The target is the ATP-dependent Clp protease ATP-binding subunit ClpB from Bacillota.

Target sequence: MKLFRIQSKEEKRLDEIIGRLQMNLSNNYKDSAQANLAELRETYDEMCSQGKLKEKPKTEYGLKLAVYAEKLKGYSHKDQKPYWH

Starting minibinder sequence: SFEHILRVIVYAFAAVAEIFGIMSRRFREILAAFLEEVDSGKATRESARDFLSALKGLKDPDDKKGTEAVIRIAEGNLGEEDRKEFEELANS

Structure prediction before any mutation:
């Protein structure tokens, strides 16, 4: 894999949101991570509706969004279990 | 198309490996071998089937969770015709 890539403005913006999401997940800041996911979803959908993403980044970021959504869904369900800690 | 199915498979597994971060060495070796086939244009329906079967055969609970997540996510991000072909590949 090459270490250097040319990114579009749109890809950089999506990666900035992902970076904040990753940071909040690593710090276990669940509410902030959920807010970042909502921002990512909204920004991605806006870019798609405006035709700003070519097919490859559209597929790549759409799948990343789906994976983050799956990961954060697991967090919510675990917090609701009767419990433990 | 098969090429789109391959792209969805590759990106979904890469995203799960990056984001869930809990992948065994064997999982990563199987994925890397398949990625090389895709990048070189040599991937076939049979090799994709073998790849999915090999990952489904892994016993590590984290690998199983990752593989199940990829299958579910890929199915949700494919059109109906491609999803049917993907399901055939995944269920051999």
């Amino acid at each position: 894999m090459k270490l250097f890539r040319i990114q579009s403005k749109e890809e950089k913006r999506l990666d900035e949101i992902i970076g904040r999401l990753q940071m909040n997940l690593s710090n276990n800041y669940k509410d902030s991570a959920q807010a970042n996911l909502a921002e990512l979803r909204e920004t991605y959908d806006e870019m798609c509706s405006q035709g700003k993403l070519k097919e490859k980044p559209k597929t790549e970021y759409g799948l990343k969004l789906a994976v983050y959504a799956e990961k954060l869904k697991g967090y919510s369900h675990k917090d609701q279990k009767p419990y433990w800690h | 198309s098969f090429e789109h199915i391959l792209r969805v498979i590759v990106y979904a597994f890469a995203a799960v490996a990056e984001i869930f971060g809990i992948m065994s060495r064997r999982f990563r070796e199987i994925l890397a071998a398949f990625l090389e086939e895709v990048d070189s244009g040599k991937a076939t329906r049979e090799s994709a089937r073998d790849f999915l079967s090999a990952l489904k055969g892994l016993k590590d609970p984290d690998d199983k969770k990752g593989t199940e997540a990829v299958i579910r996510i890929a199915e949700g991000n494919l059109g109906e015709e491609d999803r049917k072909e993907f399901e055939e590949l995944a269920n051999s």

All structures and outcomes here come from computation, and none was measured in an experiment.

What happens when the binder receives p.Arg72Lys?

Prediction: The variant ranks about level with the starting design, which remains the parent sequence. On binder helix 4, either side chain forms a salt bridge with target Glu70, so a positive charge seems sufficient for that pairing, although lysine also sits near the like charge of target Lys73.

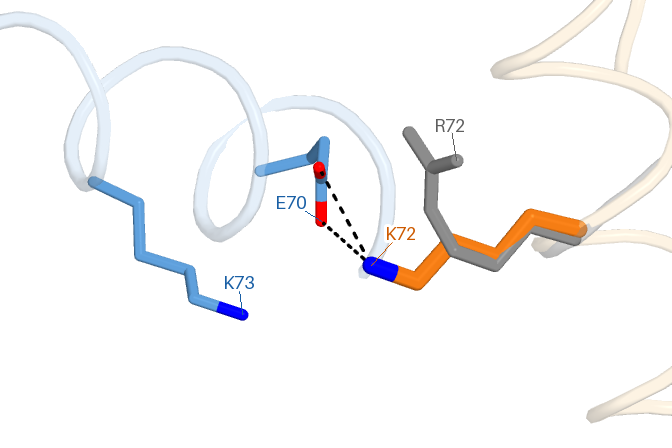
The p.Arg72Lys edit, with the old side chain gray, the new one orange, and target Glu70 and Lys73 blue. The close-ups each come from a single predicted structure, whose polar contacts are dashed; the text counts only contacts that most of the models share.

How does the binder fare with p.Ile19Lys and p.Ile73Val?

Prediction: Its rank hardly moves, and neither edit is kept. In the parent sequence, Ile19 on helix 1 touches target Val67 and Tyr68, while Ile73 on helix 4 meets target Ala66 and Val67. Neither replacement holds a steady contact, but the binder adopts a different pose, so the tie says little about their value in the original arrangement.

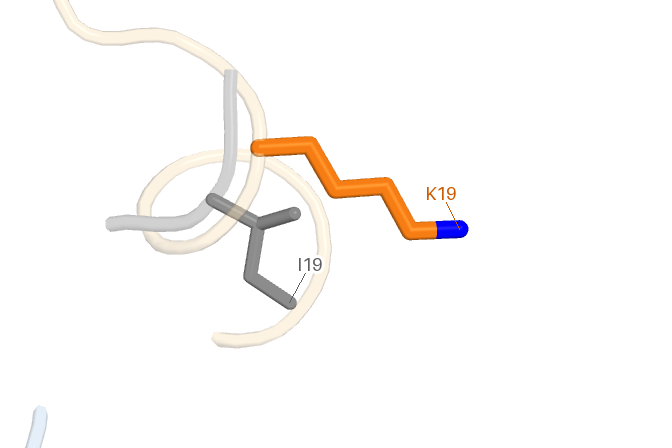
The p.Ile19Lys edit, with the old binder laid onto the new pose and no target residue near enough to draw.

What follows from p.Arg7Lys with p.Ile19Val?

Prediction: This variant is a poorer predicted binder and is set aside. Both edits shorten helix 1 side chains that touched the target, Arg7 at target Thr59 and Ile19 at target Val67 and Tyr68. Lost reach may matter, but the variant cannot be placed reliably enough to tell.

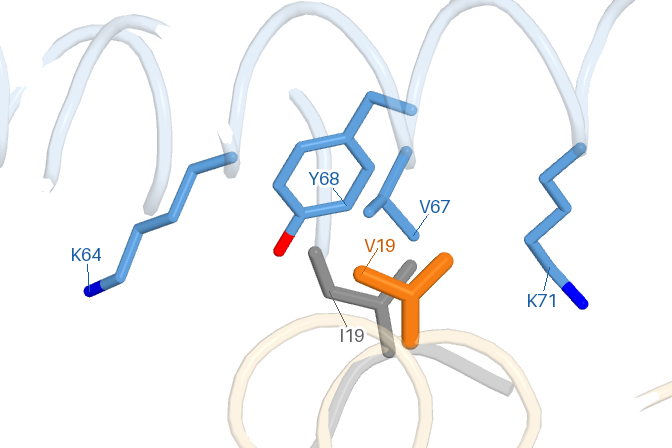
The p.Ile19Val edit beside target Lys64, Val67, Tyr68 and Lys71.

Where do p.Tyr11Gln and p.Arg72Leu leave the design?

Prediction: It ranks lower, so the parent sequence stands. Tyr11 on binder helix 1 lay across target Lys56, Thr59, Glu60 and Leu63. Glutamine lacks that broad ring, and leucine cannot replace the salt bridge to target Glu70. Either loss could be responsible, and the new pose is uncertain.

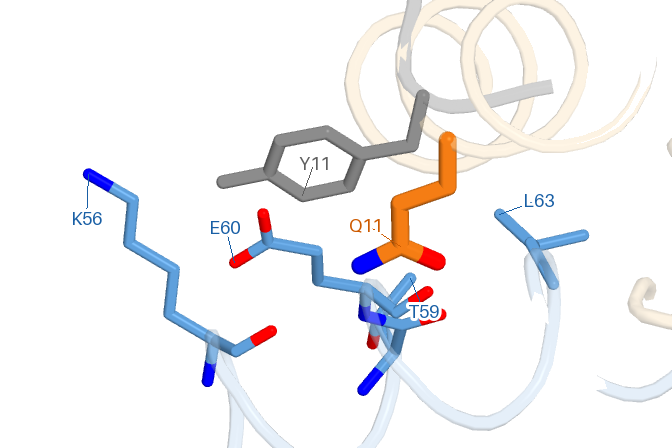
The p.Tyr11Gln edit, laid onto the earlier pose, with target Lys56, Thr59, Glu60 and Leu63.

What does p.Asn77Phe do?

Prediction: It yields a far better predicted binder, which becomes the parent sequence. Asn77 on binder helix 4 reached only target Leu63, whereas phenylalanine covers target Thr59, Gly62 and Leu63. Glycine has no side chain, so the ring probably gains by settling close to the target helix and burying nonpolar surface.

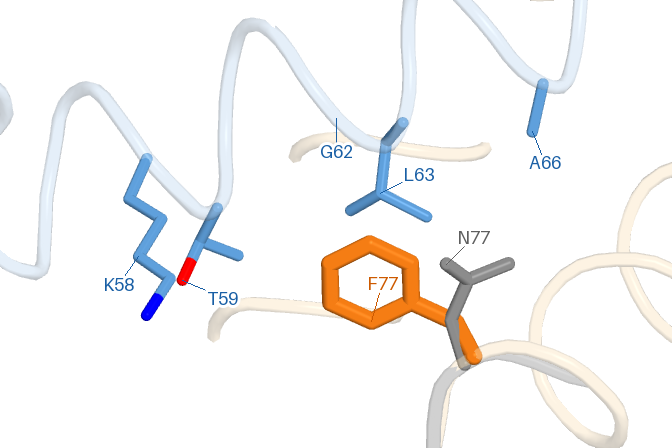
The p.Asn77Phe edit facing target Lys58, Thr59, Gly62, Leu63 and Ala66.

How does p.Ala15Val compare with this parent sequence?

Prediction: It ranks far lower and is dropped. On binder helix 1, valine touches target Lys64 and Val67, just as alanine did. However, binder Val8 loses target Leu63, and the backbone hydrogen bond between binder Ile19 and target Lys71 disappears. The branched side chain may wedge the helices apart.

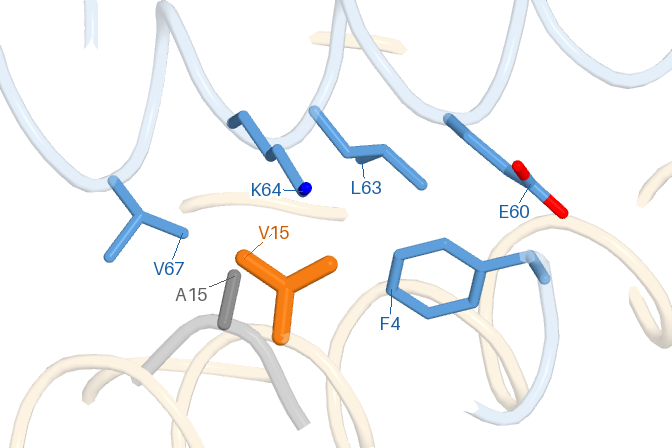
The p.Ala15Val edit near target Glu60, Leu63, Lys64 and Val67.

What comes of pairing p.Arg72Gln with p.Phe77Arg?

Prediction: The result is a far poorer predicted binder, and both edits are discarded. Binder helix 4 gives up the charge that paired with target Glu70 and puts a charged group where its ring covered target Thr59, Gly62 and Leu63. Both changes are plausible costs, but no dependable pose emerges to explain the drop.

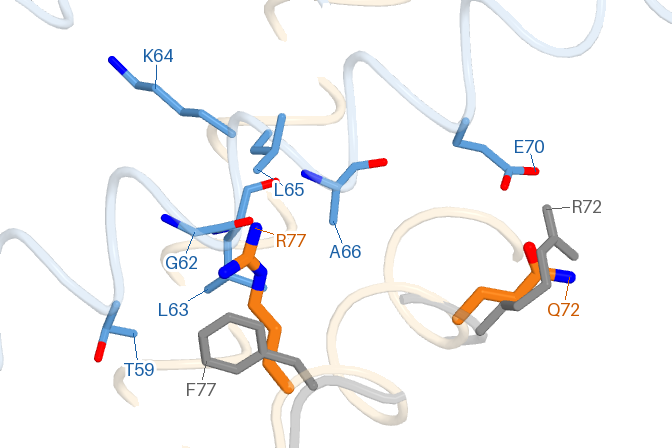
The p.Phe77Arg and p.Arg72Gln edits, laid onto the earlier pose, near target Thr59, Gly62, Leu63 and Glu70.

How do p.Val16Ile and p.Asp50Lys affect the ranking?

Prediction: The variant ranks higher, and both edits are carried forward. On binder helix 1, isoleucine keeps valine's contact with target Val67 while offering more nonpolar surface. Position 50 on binder helix 3 has no steady target contact before or after. Elsewhere, binder Ala69 gains target Glu70, and binder Arg72 nears the like charge of target Lys73. Neither edit can be credited alone.

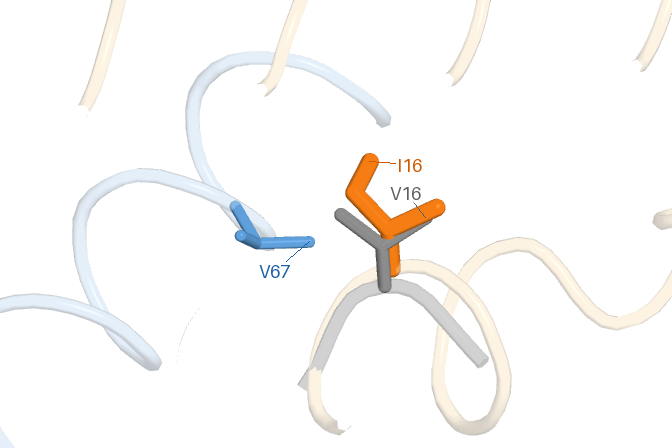
The p.Val16Ile edit next to target Val67.

What if the binder takes p.His4Gln and p.Phe20Met?

Prediction: It ranks far lower, leaving the parent sequence unchanged. On binder helix 1, His4 only grazed target Glu55 and Thr59, and glutamine makes no lasting contact. Binder Phe20 spanned target Val67, Glu70 and Lys71, of which methionine retains only Lys71. Among other shifts, binder Val8 loses target Leu63, and binder Phe77 trades target Thr59 for Ala66. Removing the ring may unsettle the wider interface.

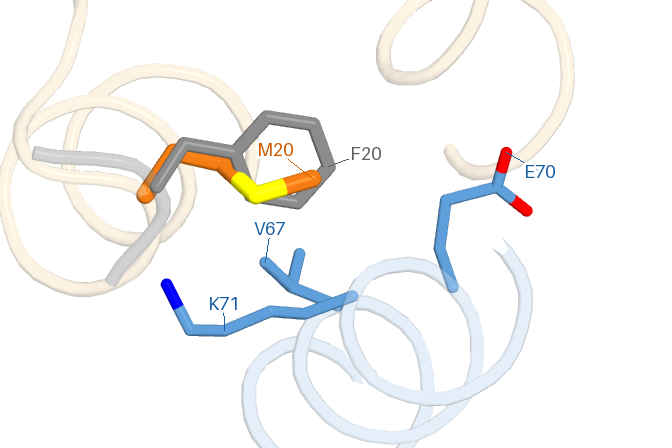
The p.Phe20Met edit with target Val67, Glu70 and Lys71.

What about p.Phe20Tyr together with p.Glu46Lys?

Prediction: This is a poorer predicted binder and is not kept. Tyrosine preserves the contacts with target Val67 and Lys71 but loses Glu70, and position 46 on binder helix 3 stays out of steady contact. Binder Glu18 gains a salt bridge to target Lys64, while the backbone hydrogen bond to target Lys71 is lost. The added hydroxyl may alter how the ring sits.

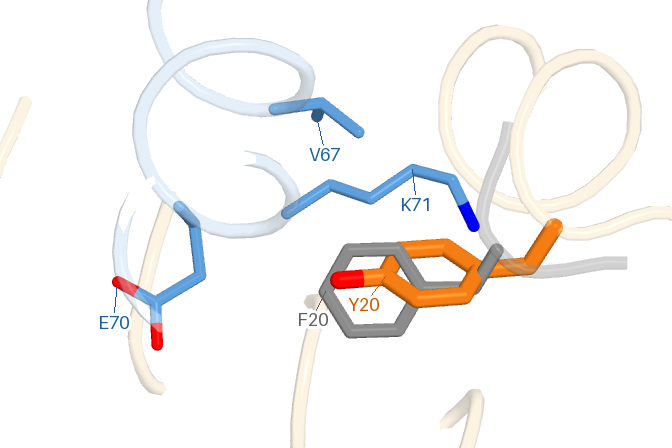
The p.Phe20Tyr edit alongside target Val67, Glu70 and Lys71.

How does the design respond to p.Leu35Ala and p.Ala74Ile?

Prediction: It ranks higher and becomes the parent sequence. Neither position, on binder helices 2 and 4 respectively, steadily touches the target before or after. Binder Ile19 gains target Lys64, while binder Arg7, Ile16 and Ala69 lose target Thr59, Val67 and Glu70, respectively. These contacts do not explain the improvement.

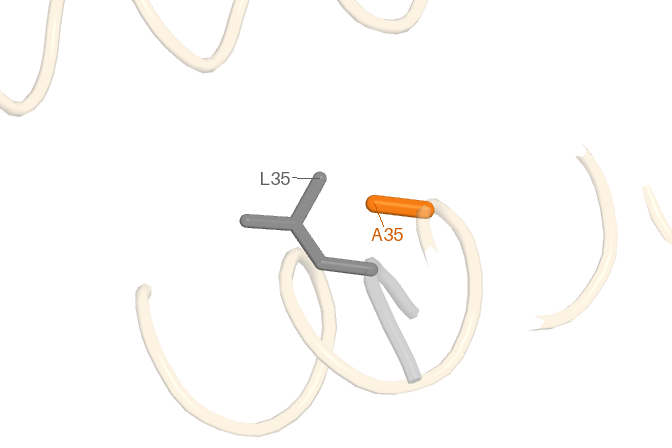
The p.Leu35Ala edit, with no target residue close enough to draw.

What is the effect of p.Ala15Met with p.Asp62Val?

Prediction: Together they make a far poorer predicted binder, and neither is retained. Binder Met15 keeps target Lys64 but loses Val67, and the backbone hydrogen bond to target Lys71 goes too. On binder helix 4, valine cannot reproduce the hydrogen bond from Asp62 to target Trp84. Crowding and the missing polar contact may both contribute.

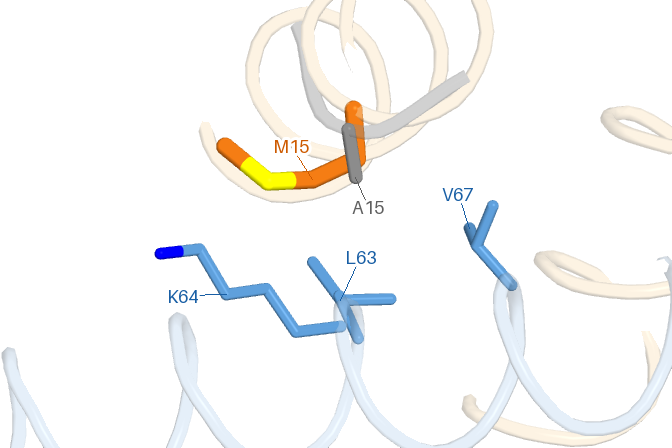
The p.Ala15Met edit opposite target Leu63, Lys64 and Val67.

Where does a variant with p.Phe20Asp and p.Gly66Trp rank?

Prediction: It roughly ties with the parent sequence, which stays. There, binder Phe20 reaches target Val67, Glu70, Lys71, Tyr83 and Trp84, and aspartate holds none of them. On binder helix 4, Gly66 only brushed target Trp84, whereas tryptophan rests against target Glu70 and Lys71 in a shifted pose. The new ring may compensate by covering part of the same patch.

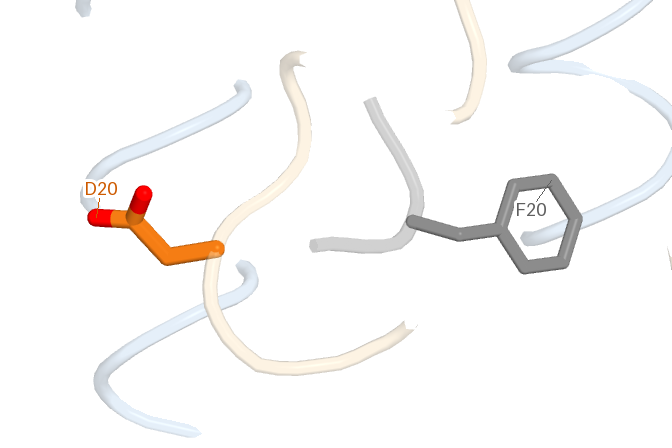
The p.Phe20Asp edit, with the old binder laid onto the new pose and no target residue within drawing distance.

What results from p.Val8Asn and p.Ile73Asn?

Prediction: The variant ranks far lower and is set aside. Binder Val8 sat against target Leu63, but asparagine only skims target Thr59 and Leu63. As the pose shifts, binder position 73 leaves target Ala66 and Val67 for Tyr83 and Trp84, and the salt bridge to target Glu70 breaks. Polar amides probably suit this nonpolar stretch of helix poorly.

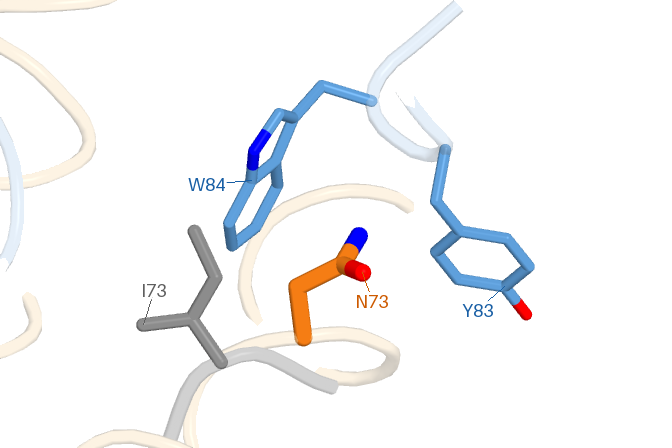
The p.Ile73Asn edit, with the old binder laid onto the new pose, beside target Tyr83 and Trp84.

How do p.Ala15Lys and p.Phe20Gly fare together?

Prediction: They give a far poorer predicted binder and are dropped. Binder Lys15 still meets target Lys64 and Val67, but brings bulk and charge to a seemingly tight site. Binder Gly20 replaces the ring's broad coverage with glancing contacts to target Lys71, Trp84 and His85. Either edit could account for the fall.

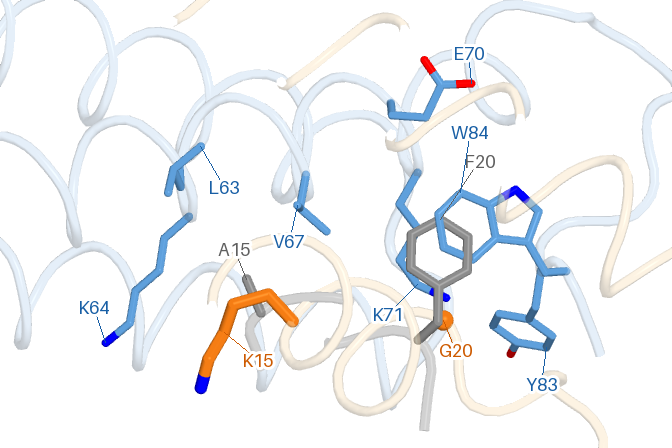
The p.Phe20Gly and p.Ala15Lys edits near target Lys64, Val67, Glu70, Lys71, Tyr83 and Trp84.

What happens with p.Val8Met and p.Gly66Ser?

Prediction: The variant ranks far below the parent sequence and is not kept. Binder Met8 adds target Thr59 to the existing Leu63 contact, while binder Ser66 loses glycine's faint touch on target Trp84. Elsewhere, binder Ala15 loses target Val67, binder Phe77 loses target Thr59, and the backbone hydrogen bond to target Lys71 disappears. The larger side chains may disturb the surrounding fit.

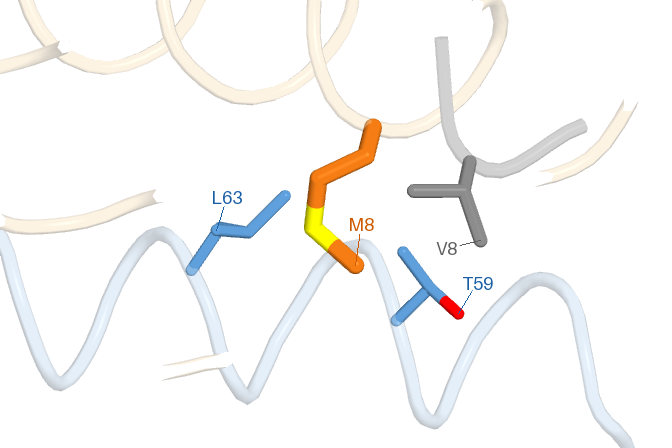
The p.Val8Met edit with target Thr59 and Leu63.

The best design overall carries p.Val16Ile, p.Leu35Ala, p.Asp50Lys, p.Ala74Ile and p.Asn77Phe. It is a far better predicted binder than the start, and its interface is modelled with confidence.

Final sequence: SFEHILRVIVYAFAAIAEIFGIMSRRFREILAAFAEEVDSGKATRESARKFLSALKGLKDPDDKKGTEAVIRIIEGFLGEEDRKEFEELANS

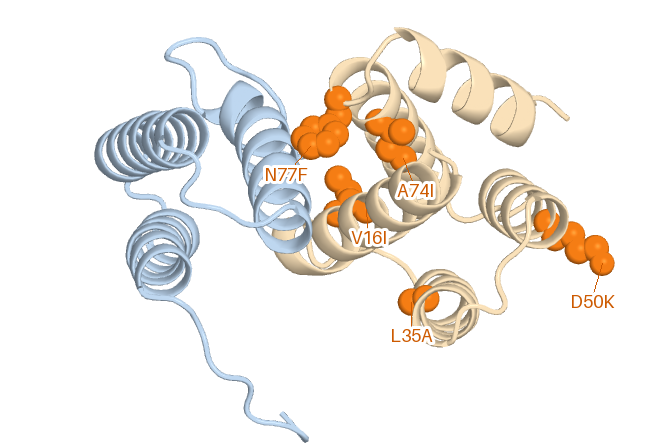
The final complex, with the target pale blue, the binder pale orange, and side chains that differ from the start as orange spheres.

Against this target, the predictions favor a largely nonpolar face on binder helices 1 and 4. The clearest preferences, each isolated by a single edit, are phenylalanine at binder position 77, over target Thr59, Gly62 and Leu63, and a small alanine at binder position 15, against target Lys64 and Val67. Aromatic cover of target Glu70 and Lys71 also appears favored, supplied by binder Phe20 or perhaps, in a shifted pose, Trp66.

Around these, the best model keeps aliphatic side chains at binder positions 8, 19 and 73, tyrosine at 11, a positive charge at 72 for target Glu70, and a hydrogen bond acceptor at 62 for target Trp84. The predictions argue against bulk at binder position 15. Less firmly, because the edits came in pairs, they also disfavor asparagine at 8 and 73, methionine at 8, arginine at 77, and replacing Tyr11 or Phe20 without compensation.